# Editing a minibinder against an Alkalibacillus SRPBCC family protein

The target was an SRPBCC family protein from Alkalibacillus.

Target sequence: MSFSREIVIQAPIDDVYQVVTKYEYLSEVSHIVDVSIDQVDDLAAGDQLVETRQVRSRKVDSTWTIDEMKENQLFVVSSDQHQLHLTYIYTFSEVEEGTHIRLDVMMKTKGLRNKLMKPFIKKIIEGEDGEQLQYIKNYIEKSS

Starting binder: DEIDEEELLELFKKAYKKNVKKNKKEIKEYENGDPDNGDGRAFVYAFIIEFNEAFDKIIKRLKQ

The two are predicted to dock like this:
Amino acid sequence: MSFSREIVIQAPIDDVYQVVTKYEYLSEVSHIVDVSIDQVDDLAAGDQLVETRQVRSRKVDSTWTIDEMKENQLFVVSSDQHQLHLTYIYTFSEVEEGTHIRLDVMMKTKGLRNKLMKPFIKKIIEGEDGEQLQYIKNYIEKSS
Amino acid sequence: DEIDEEELLELFKKAYKKNVKKNKKEIKEYENGDPDNGDGRAFVYAFIIEFNEAFDKIIKRLKQ
């Protein structure tokens, strides 16, 4: 079960790709609290990012693996925690107005509990992450 | 171990509804895409962890 979004950002593809794939820009856009990698500026396939958020009284870690990177074309990250597998696929192309970016999100649940909760889980993730491309657009276009 | 499938489903529904009620305000904010919450993924993981803790406690009591 999955969802997709796409948007056009009025900026060069190098700038858009850098914002999506670089940690220091990600922390400005998505409120990432912590990164657990050796080299923040140069992410590569196989690297892991750890996002830590406080949810009420609980610290929650989200660990993301960089599955694939193709400069100015593709960025794939995945998470496999709590029997919930998420894959985020960002695809980039140049268009006359700037950069077209598409986000495809794939969600797989494991175990009876998560399968029964899947509609709820999808609704929450889509409600929040379905706006991610607009936040990126606002950040990039405001900075120029 | 002797809990049948229908009874287990009812216990799951009870624990799920309790956890949803506990988180009612935040769930509503995420469903509306409220930017103040920031990260629906972290909320989902917290919800799963909390639900499993509550459900496991219920199952443990019934086995005693």
């Amino acid at each position: 079960m999955s969802f997709s979004r796409e948007i056009v950002i009025q900026a060069p593809i190098d700038d858009v790709y850098q914002v999506v794939t670089k940690y220091e820009y990600l922390s400005e856009v998505s409120h990432i609290v912590d990164v657990s990698i050796d080299q923040v500026d140069d992410l590569a396939a196989g690297d892991q990012l750890v996002e830590t958020r406080q949810v009420r009284s609980r610290k929650v870690d989200s660990t993301w693996t960089i599955d694939e990177m193709k400069e100015n074309q593709l960025f794939v990250v995945s998470s496999d925690q709590h029997q919930l597998h998420l894959t985020y696929i960002y695809t980039f192309s140049e268009v006359e107005e700037g950069t077209h970016i598409r986000l495809d999100v794939m969600m797989k649940t494991k175990g009876l509990r998560n399968k029964l909760m899947k509609p709820f889980i999808k609704k929450i993730i889509e409600g929040e992450d379905g706006e991610q491309l607009q936040y990126i657009k606002n950040y990039i276009e405001k900075s120029s | 171990d002797e809990i049948d499938e229908e009874e287990l489903l009812e216990l799951f529904k009870k624990a799920y509804k309790k956890n949803v009620k506990k988180n009612k305000k935040e769930i509503k904010e995420y469903e509306n895409g409220d930017p103040d919450n920031g990260d629906g993924r972290a909320f989902v993981y917290a919800f799963i962890i909390e639900f499993n803790e509550a459900f496991d406690k219920i199952i443990k009591r019934l086995k005693q």

Every structure and binding change here was computed by a model, with nothing measured.

## Around the binder's second helix

Round 1 tried Phe47Tyr+Ile48Leu. In the binder's second helix, Phe47 lay against the target's Met117 and Phe120, and Ile48 against its Ile121. The pair was predicted to destabilize binding. The model could not place the variant reliably. An added hydroxyl or a shifted branch may have fitted this greasy surface poorly.

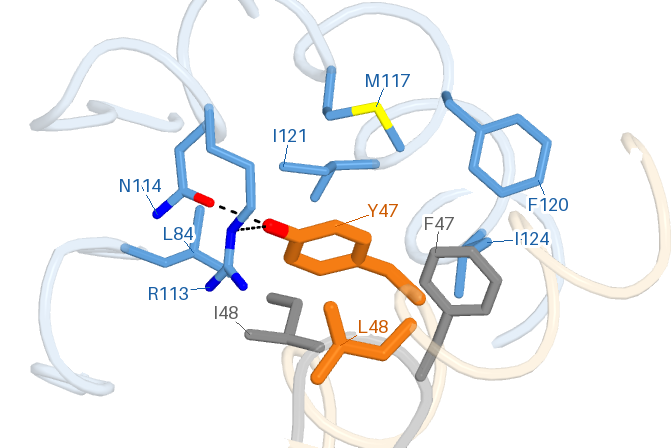
Phe47Tyr+Ile48Leu near the target's Met117, Phe120 and Ile121, with old side chains gray, new ones orange and target residues blue. Each close-up shows one of several predicted models, with close polar atoms joined by dashes; the text counts only contacts that most of the models share.

Round 2 introduced Arg41Phe+Phe43Glu. Arg41 had touched the target's Trp64 and Leu86 and formed a salt bridge with its Asp129, while Phe43 met its Ile124. This was a predicted setback, and no dependable complex emerged. Removing a charge pair and putting an acid beside a nonpolar residue were both plausible causes.

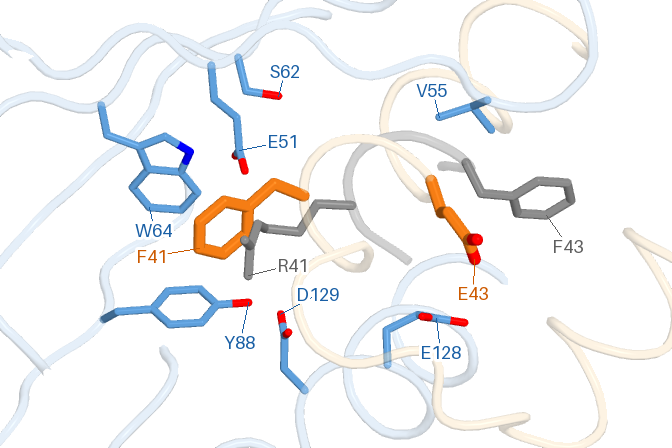
Arg41Phe+Phe43Glu with the target's Trp64, Glu128 and Asp129.

Round 3 made the edit Asn52Val, replacing an amide hydrogen-bonded to the target's Arg113. It appeared detrimental to modelled binding, and the binder's placement became uncertain. Valine's side chain cannot accept a hydrogen bond, which probably mattered here.

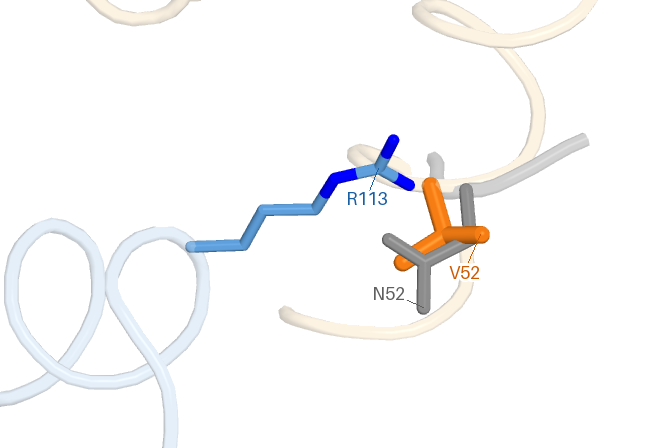
Asn52Val, laid onto the earlier design's pose, beside the target's Arg113.

Round 4 combined Tyr30Leu+Ile48Leu. Tyr30, in the first helix, rested on the target's Ile124 and Glu128, and Ile48 on its Ile121. The result was weaker predicted binding, without a trustworthy structure. Ile48Leu had now featured in two setbacks, but never alone, so its share was unclear.

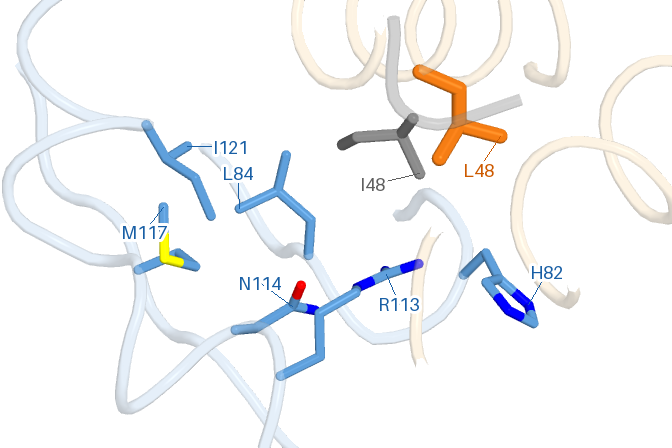
Ile48Leu among the target's Leu84, Met117 and Ile121.

Round 5 tested Phe55Tyr, where the binder's ring lay against the target's Arg113. Predicted affinity roughly matched the baseline, so the starting design stayed. Tyrosine kept the contact, and a hydrogen bond appeared elsewhere, from the binder's Gly40 backbone to the target's Glu128. The ring seemed to do the same job with or without a hydroxyl.

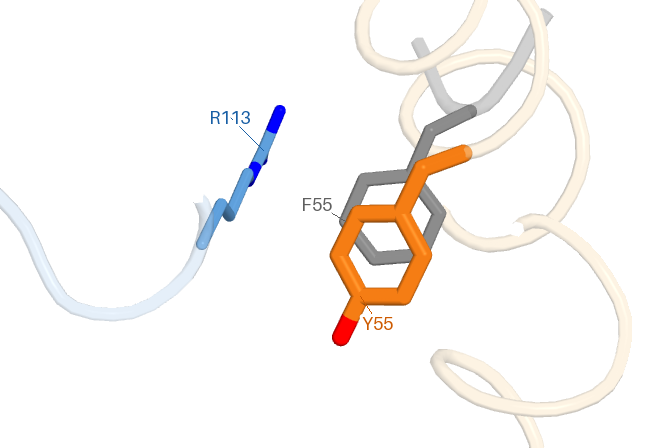
Phe55Tyr beside the target's Arg113.

## The connecting loop and the target's strands

Round 6 brought Asp39Asn+Val44Ile. Asp39, in the loop between the binder's helices, touched the target's Arg53 but sat near the like-charged Glu51. Val44 met the target's Ile121, Ile124 and Ile125. With these edits installed, the design was predicted to be a far superior binder, and it became the baseline.

Asn39 only grazed Arg53 and Glu128, while Ile44 lay against Phe120, Ile121 and Ile124. The Gly40 backbone bond to Glu128 appeared again, and the binder's Pro35 left the target's Tyr135. Relief of charge repulsion and fuller nonpolar packing could each have helped, but neither edit was tested alone.

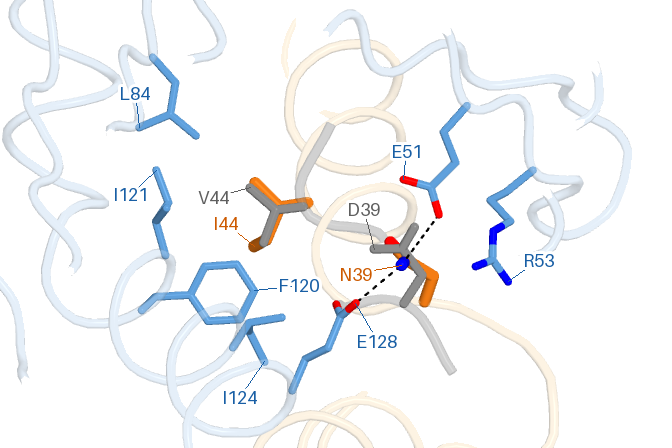
Asp39Asn+Val44Ile with the target's Glu51, Arg53, Phe120, Ile121 and Ile124.

Round 7 shortened a second-helix acid with Glu50Asp. Glu50 had formed salt bridges with the target's Arg56 and Arg58 and also lain along Arg58. The edit was computed to be strongly destabilizing for binding. Asp50 retained only the Arg58 bridge, and new contacts from the binder's Asn39 and Ile49 did not compensate. The charge was unchanged, so glutamate's extra reach was probably what counted.

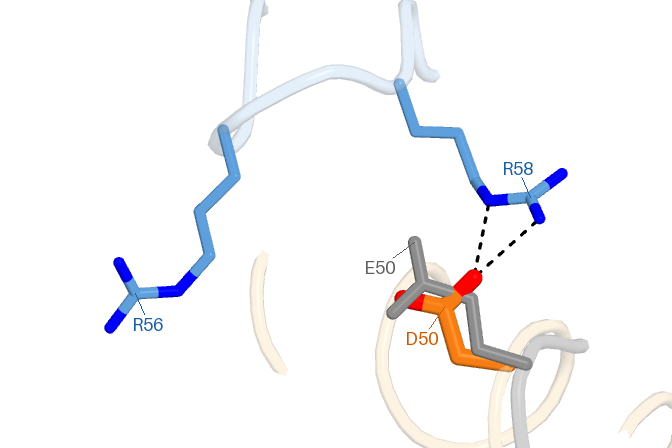
Glu50Asp with the target's Arg56 and Arg58.

Round 8 paired Glu31Gln+Tyr45Thr. Glu31 touched the target's Lys123. Tyr45 spread across its Val60, Ser62, Gln81 and His82, and hydrogen-bonded to Ser79. This was a large predicted setback. Gln31 still met Lys123, but Thr45 reached only Val60 and His82. The lost ring and hydrogen bond looked the likelier cause, although neutralizing Glu31 near a lysine may have contributed.

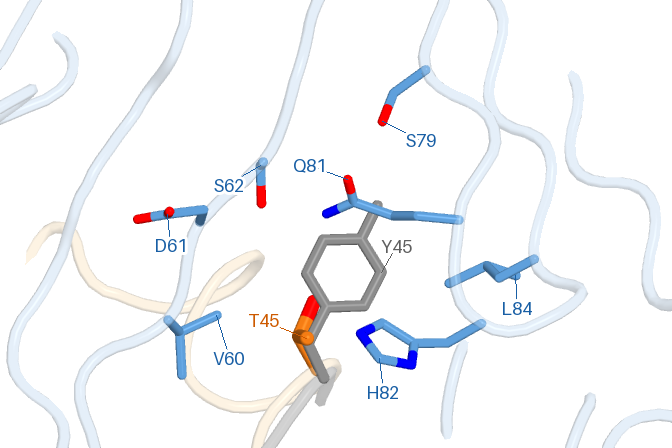
Tyr45Thr among the target's Val60, Ser62, Ser79, Gln81 and His82.

Round 9 tried Ala42Leu+Asn52His. Ala42 sat against the target's Arg53 and Val60, and Asn52 bonded to its Arg113. The pair appeared very detrimental to modelled binding, and the model found no convincing arrangement. Leucine may have crowded the strands, or histidine may have been a poor stand-in for the amide.

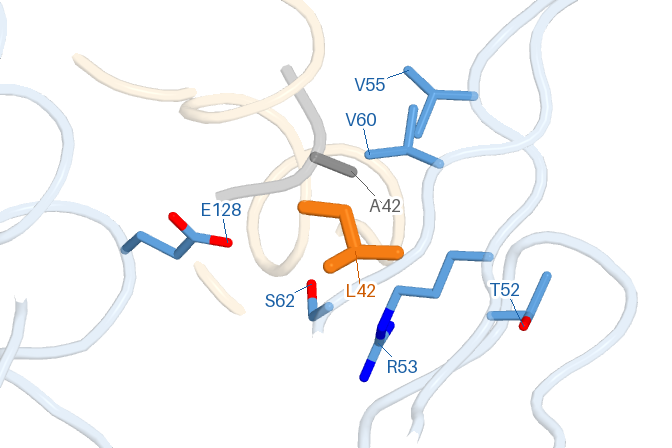
Ala42Leu near the target's Arg53, Val55 and Val60.

Round 10 trimmed a side chain with Arg41Ala. In this baseline, Arg41 touched the target's Trp64, paired with Asp129 and made a backbone hydrogen bond to Glu128. The edit produced much weaker predicted binding.

Ala41 still met Trp64, but the salt bridge vanished, as did the backbone bonds from binder positions 40 and 41 to Glu128. New contacts with the target's Arg56 and Leu84 did not make up the difference. Consistent with round 2, the long, positive side chain seemed to anchor the start of the second helix.

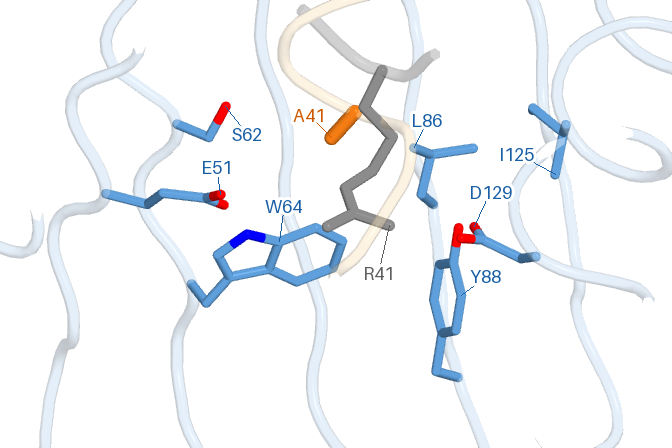
Arg41Ala with the target's Glu51, Trp64 and Asp129.

Round 11 made the edit Asp36Gly, at a loop residue with no persistent target contact. Predicted affinity fell far below the baseline. Gly36 brushed the target's Tyr135, and hydrogen bonds appeared from the binder's Asn23 to Arg56 and from its Asn39 backbone to Glu128. These contacts did not explain the drop, though glycine may have made the loop too flexible.

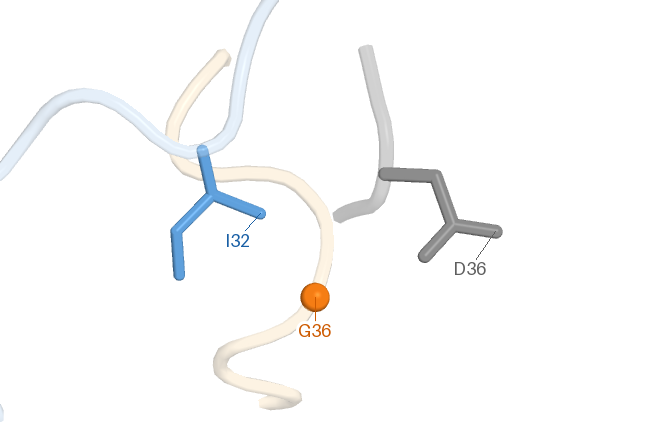
Asp36Gly near the target's Ile32, with the old binder laid onto the new pose.

Round 12 combined Ala42Lys+Phe55Tyr. Ala42 faced the target's Arg53 and Val60, and Phe55 its Arg113. The model predicted a far inferior binder and could not settle on a placement. Because Phe55Tyr had been neutral on the earlier baseline, suspicion fell on lysine, which brought bulk and a positive charge close to Arg53.

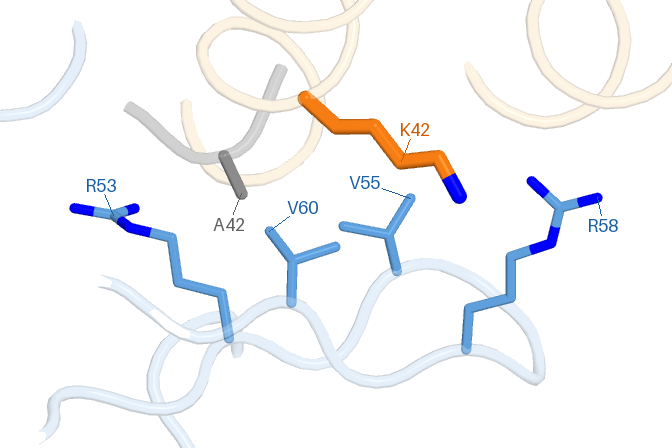
Ala42Lys near the target's Arg53, Val60 and Arg58.

## The aromatic residues of the first helix

Round 13 tested Phe12Leu, replacing a ring that rested on the target's Arg113 and Met117. It was predicted to destabilize binding greatly, and no reliable structure resulted. Leucine is also nonpolar, so the size or flat face of phenylalanine probably mattered.

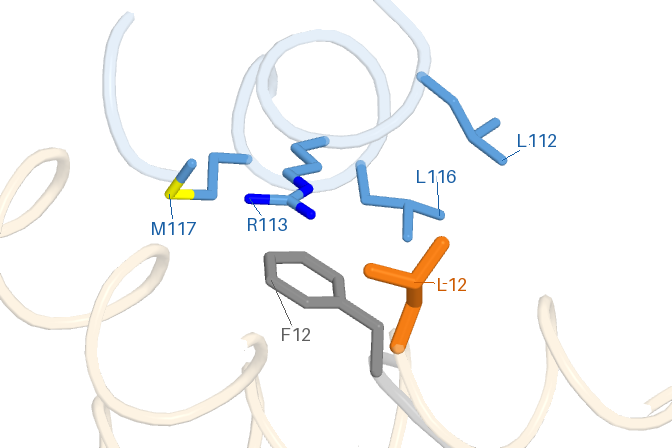
Phe12Leu with the target's Arg113, Leu116 and Met117.

Round 14 introduced Tyr30Gln, where tyrosine covered the target's Ile124. This was a large setback for computed binding, leaving the complex ill-defined. A flexible, polar glutamine was probably a poor cover for isoleucine. Leucine here had also accompanied a loss in round 4, hinting that the ring itself was useful.

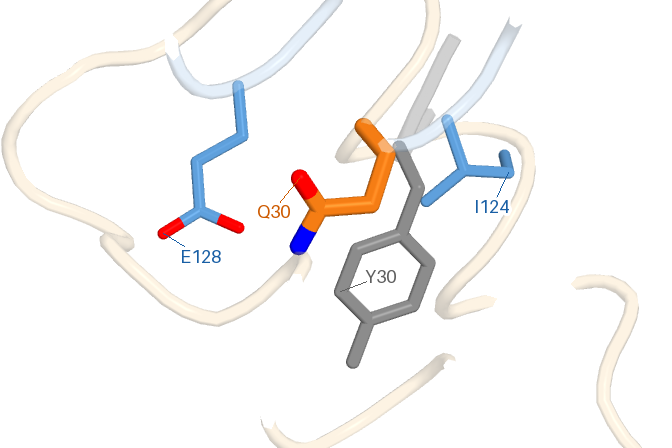
Tyr30Gln near the target's Ile124 and Glu128.

Round 15 made the edit Tyr16Phe, at a ring lying against the target's Met117 and Phe120. It appeared beneficial to modelled binding and became the new baseline. Phe16 kept the same partners, so the contacts alone did not explain the gain. One possibility was that the hydroxyl had been costly to shield from water without a hydrogen-bond partner.

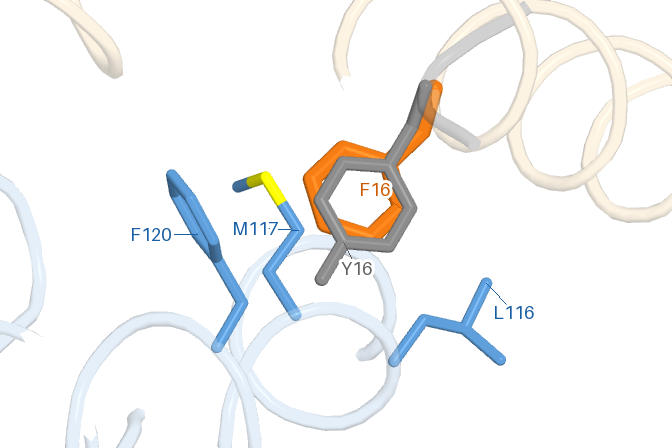
Tyr16Phe with the target's Leu116, Met117 and Phe120.

## The loop and the region around His82

Round 16 paired Asn37Glu+Ile49Glu. The binder's Asn37 had no lasting target contact, while Ile49 touched the target's His82. The edits produced weaker predicted binding and were dropped.

Glu37 skimmed the target's Arg53, and Glu49 traded His82 for a salt bridge with Arg58. The binder's Phe43 gained contacts and Ile44 shifted from Phe120 toward Ile125, while Tyr30 lost Ile124 and Tyr45 lost Ser62. The new charge pair may not have repaid the disturbed packing, although the two edits could not be separated.

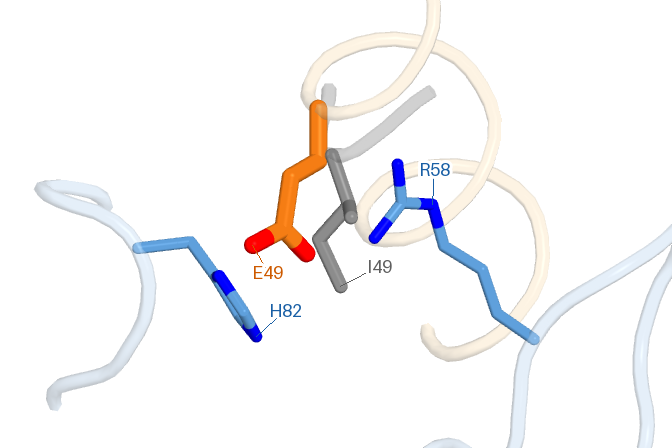
Ile49Glu with the target's Arg58 and His82.

## What the target wants

The best design came from round 15 and carried Tyr16Phe+Asp39Asn+Val44Ile. Its predicted binding was far better than the starting design's, and its interface was modelled with confidence.

Final binder: DEIDEEELLELFKKAFKKNVKKNKKEIKEYENGDPDNGNGRAFIYAFIIEFNEAFDKIIKRLKQ

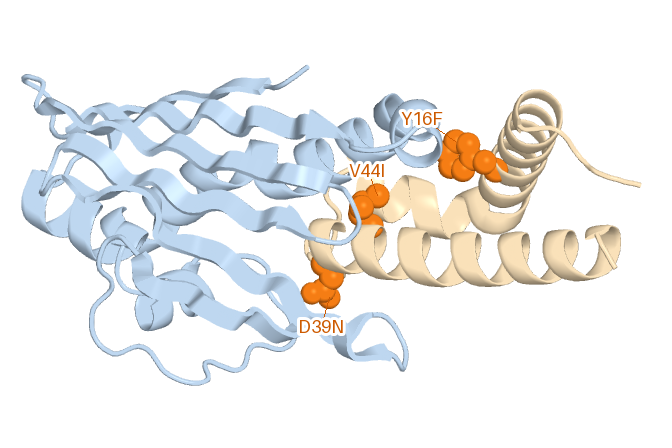
The final complex, with the target pale blue, the binder pale orange and the side chains that differ from the start as orange spheres.

The predictions favored nonpolar cover for the target's helical surface from Met117 to Ile124. That meant phenylalanine at binder positions 12 and 16 and tyrosine at 30. Phe47 and Ile44 also lined this surface, though neither was tested alone.

They also favored polar side chains with the right reach: the binder's Arg41 for the target's Glu51 and Asp129, Glu50 for Arg56 and Arg58, and Asn52 for Arg113. Either phenylalanine or tyrosine served at position 55. Paired edits suggested, less firmly, a neutral residue at 39, a small one at 42 and tyrosine at 45 against the target's strands.

The predictions argued against shrinking the first helix's rings, shortening the charged anchors, crowding position 42 and placing glycine at 36, even though the aspartate there made no steady contact with the target.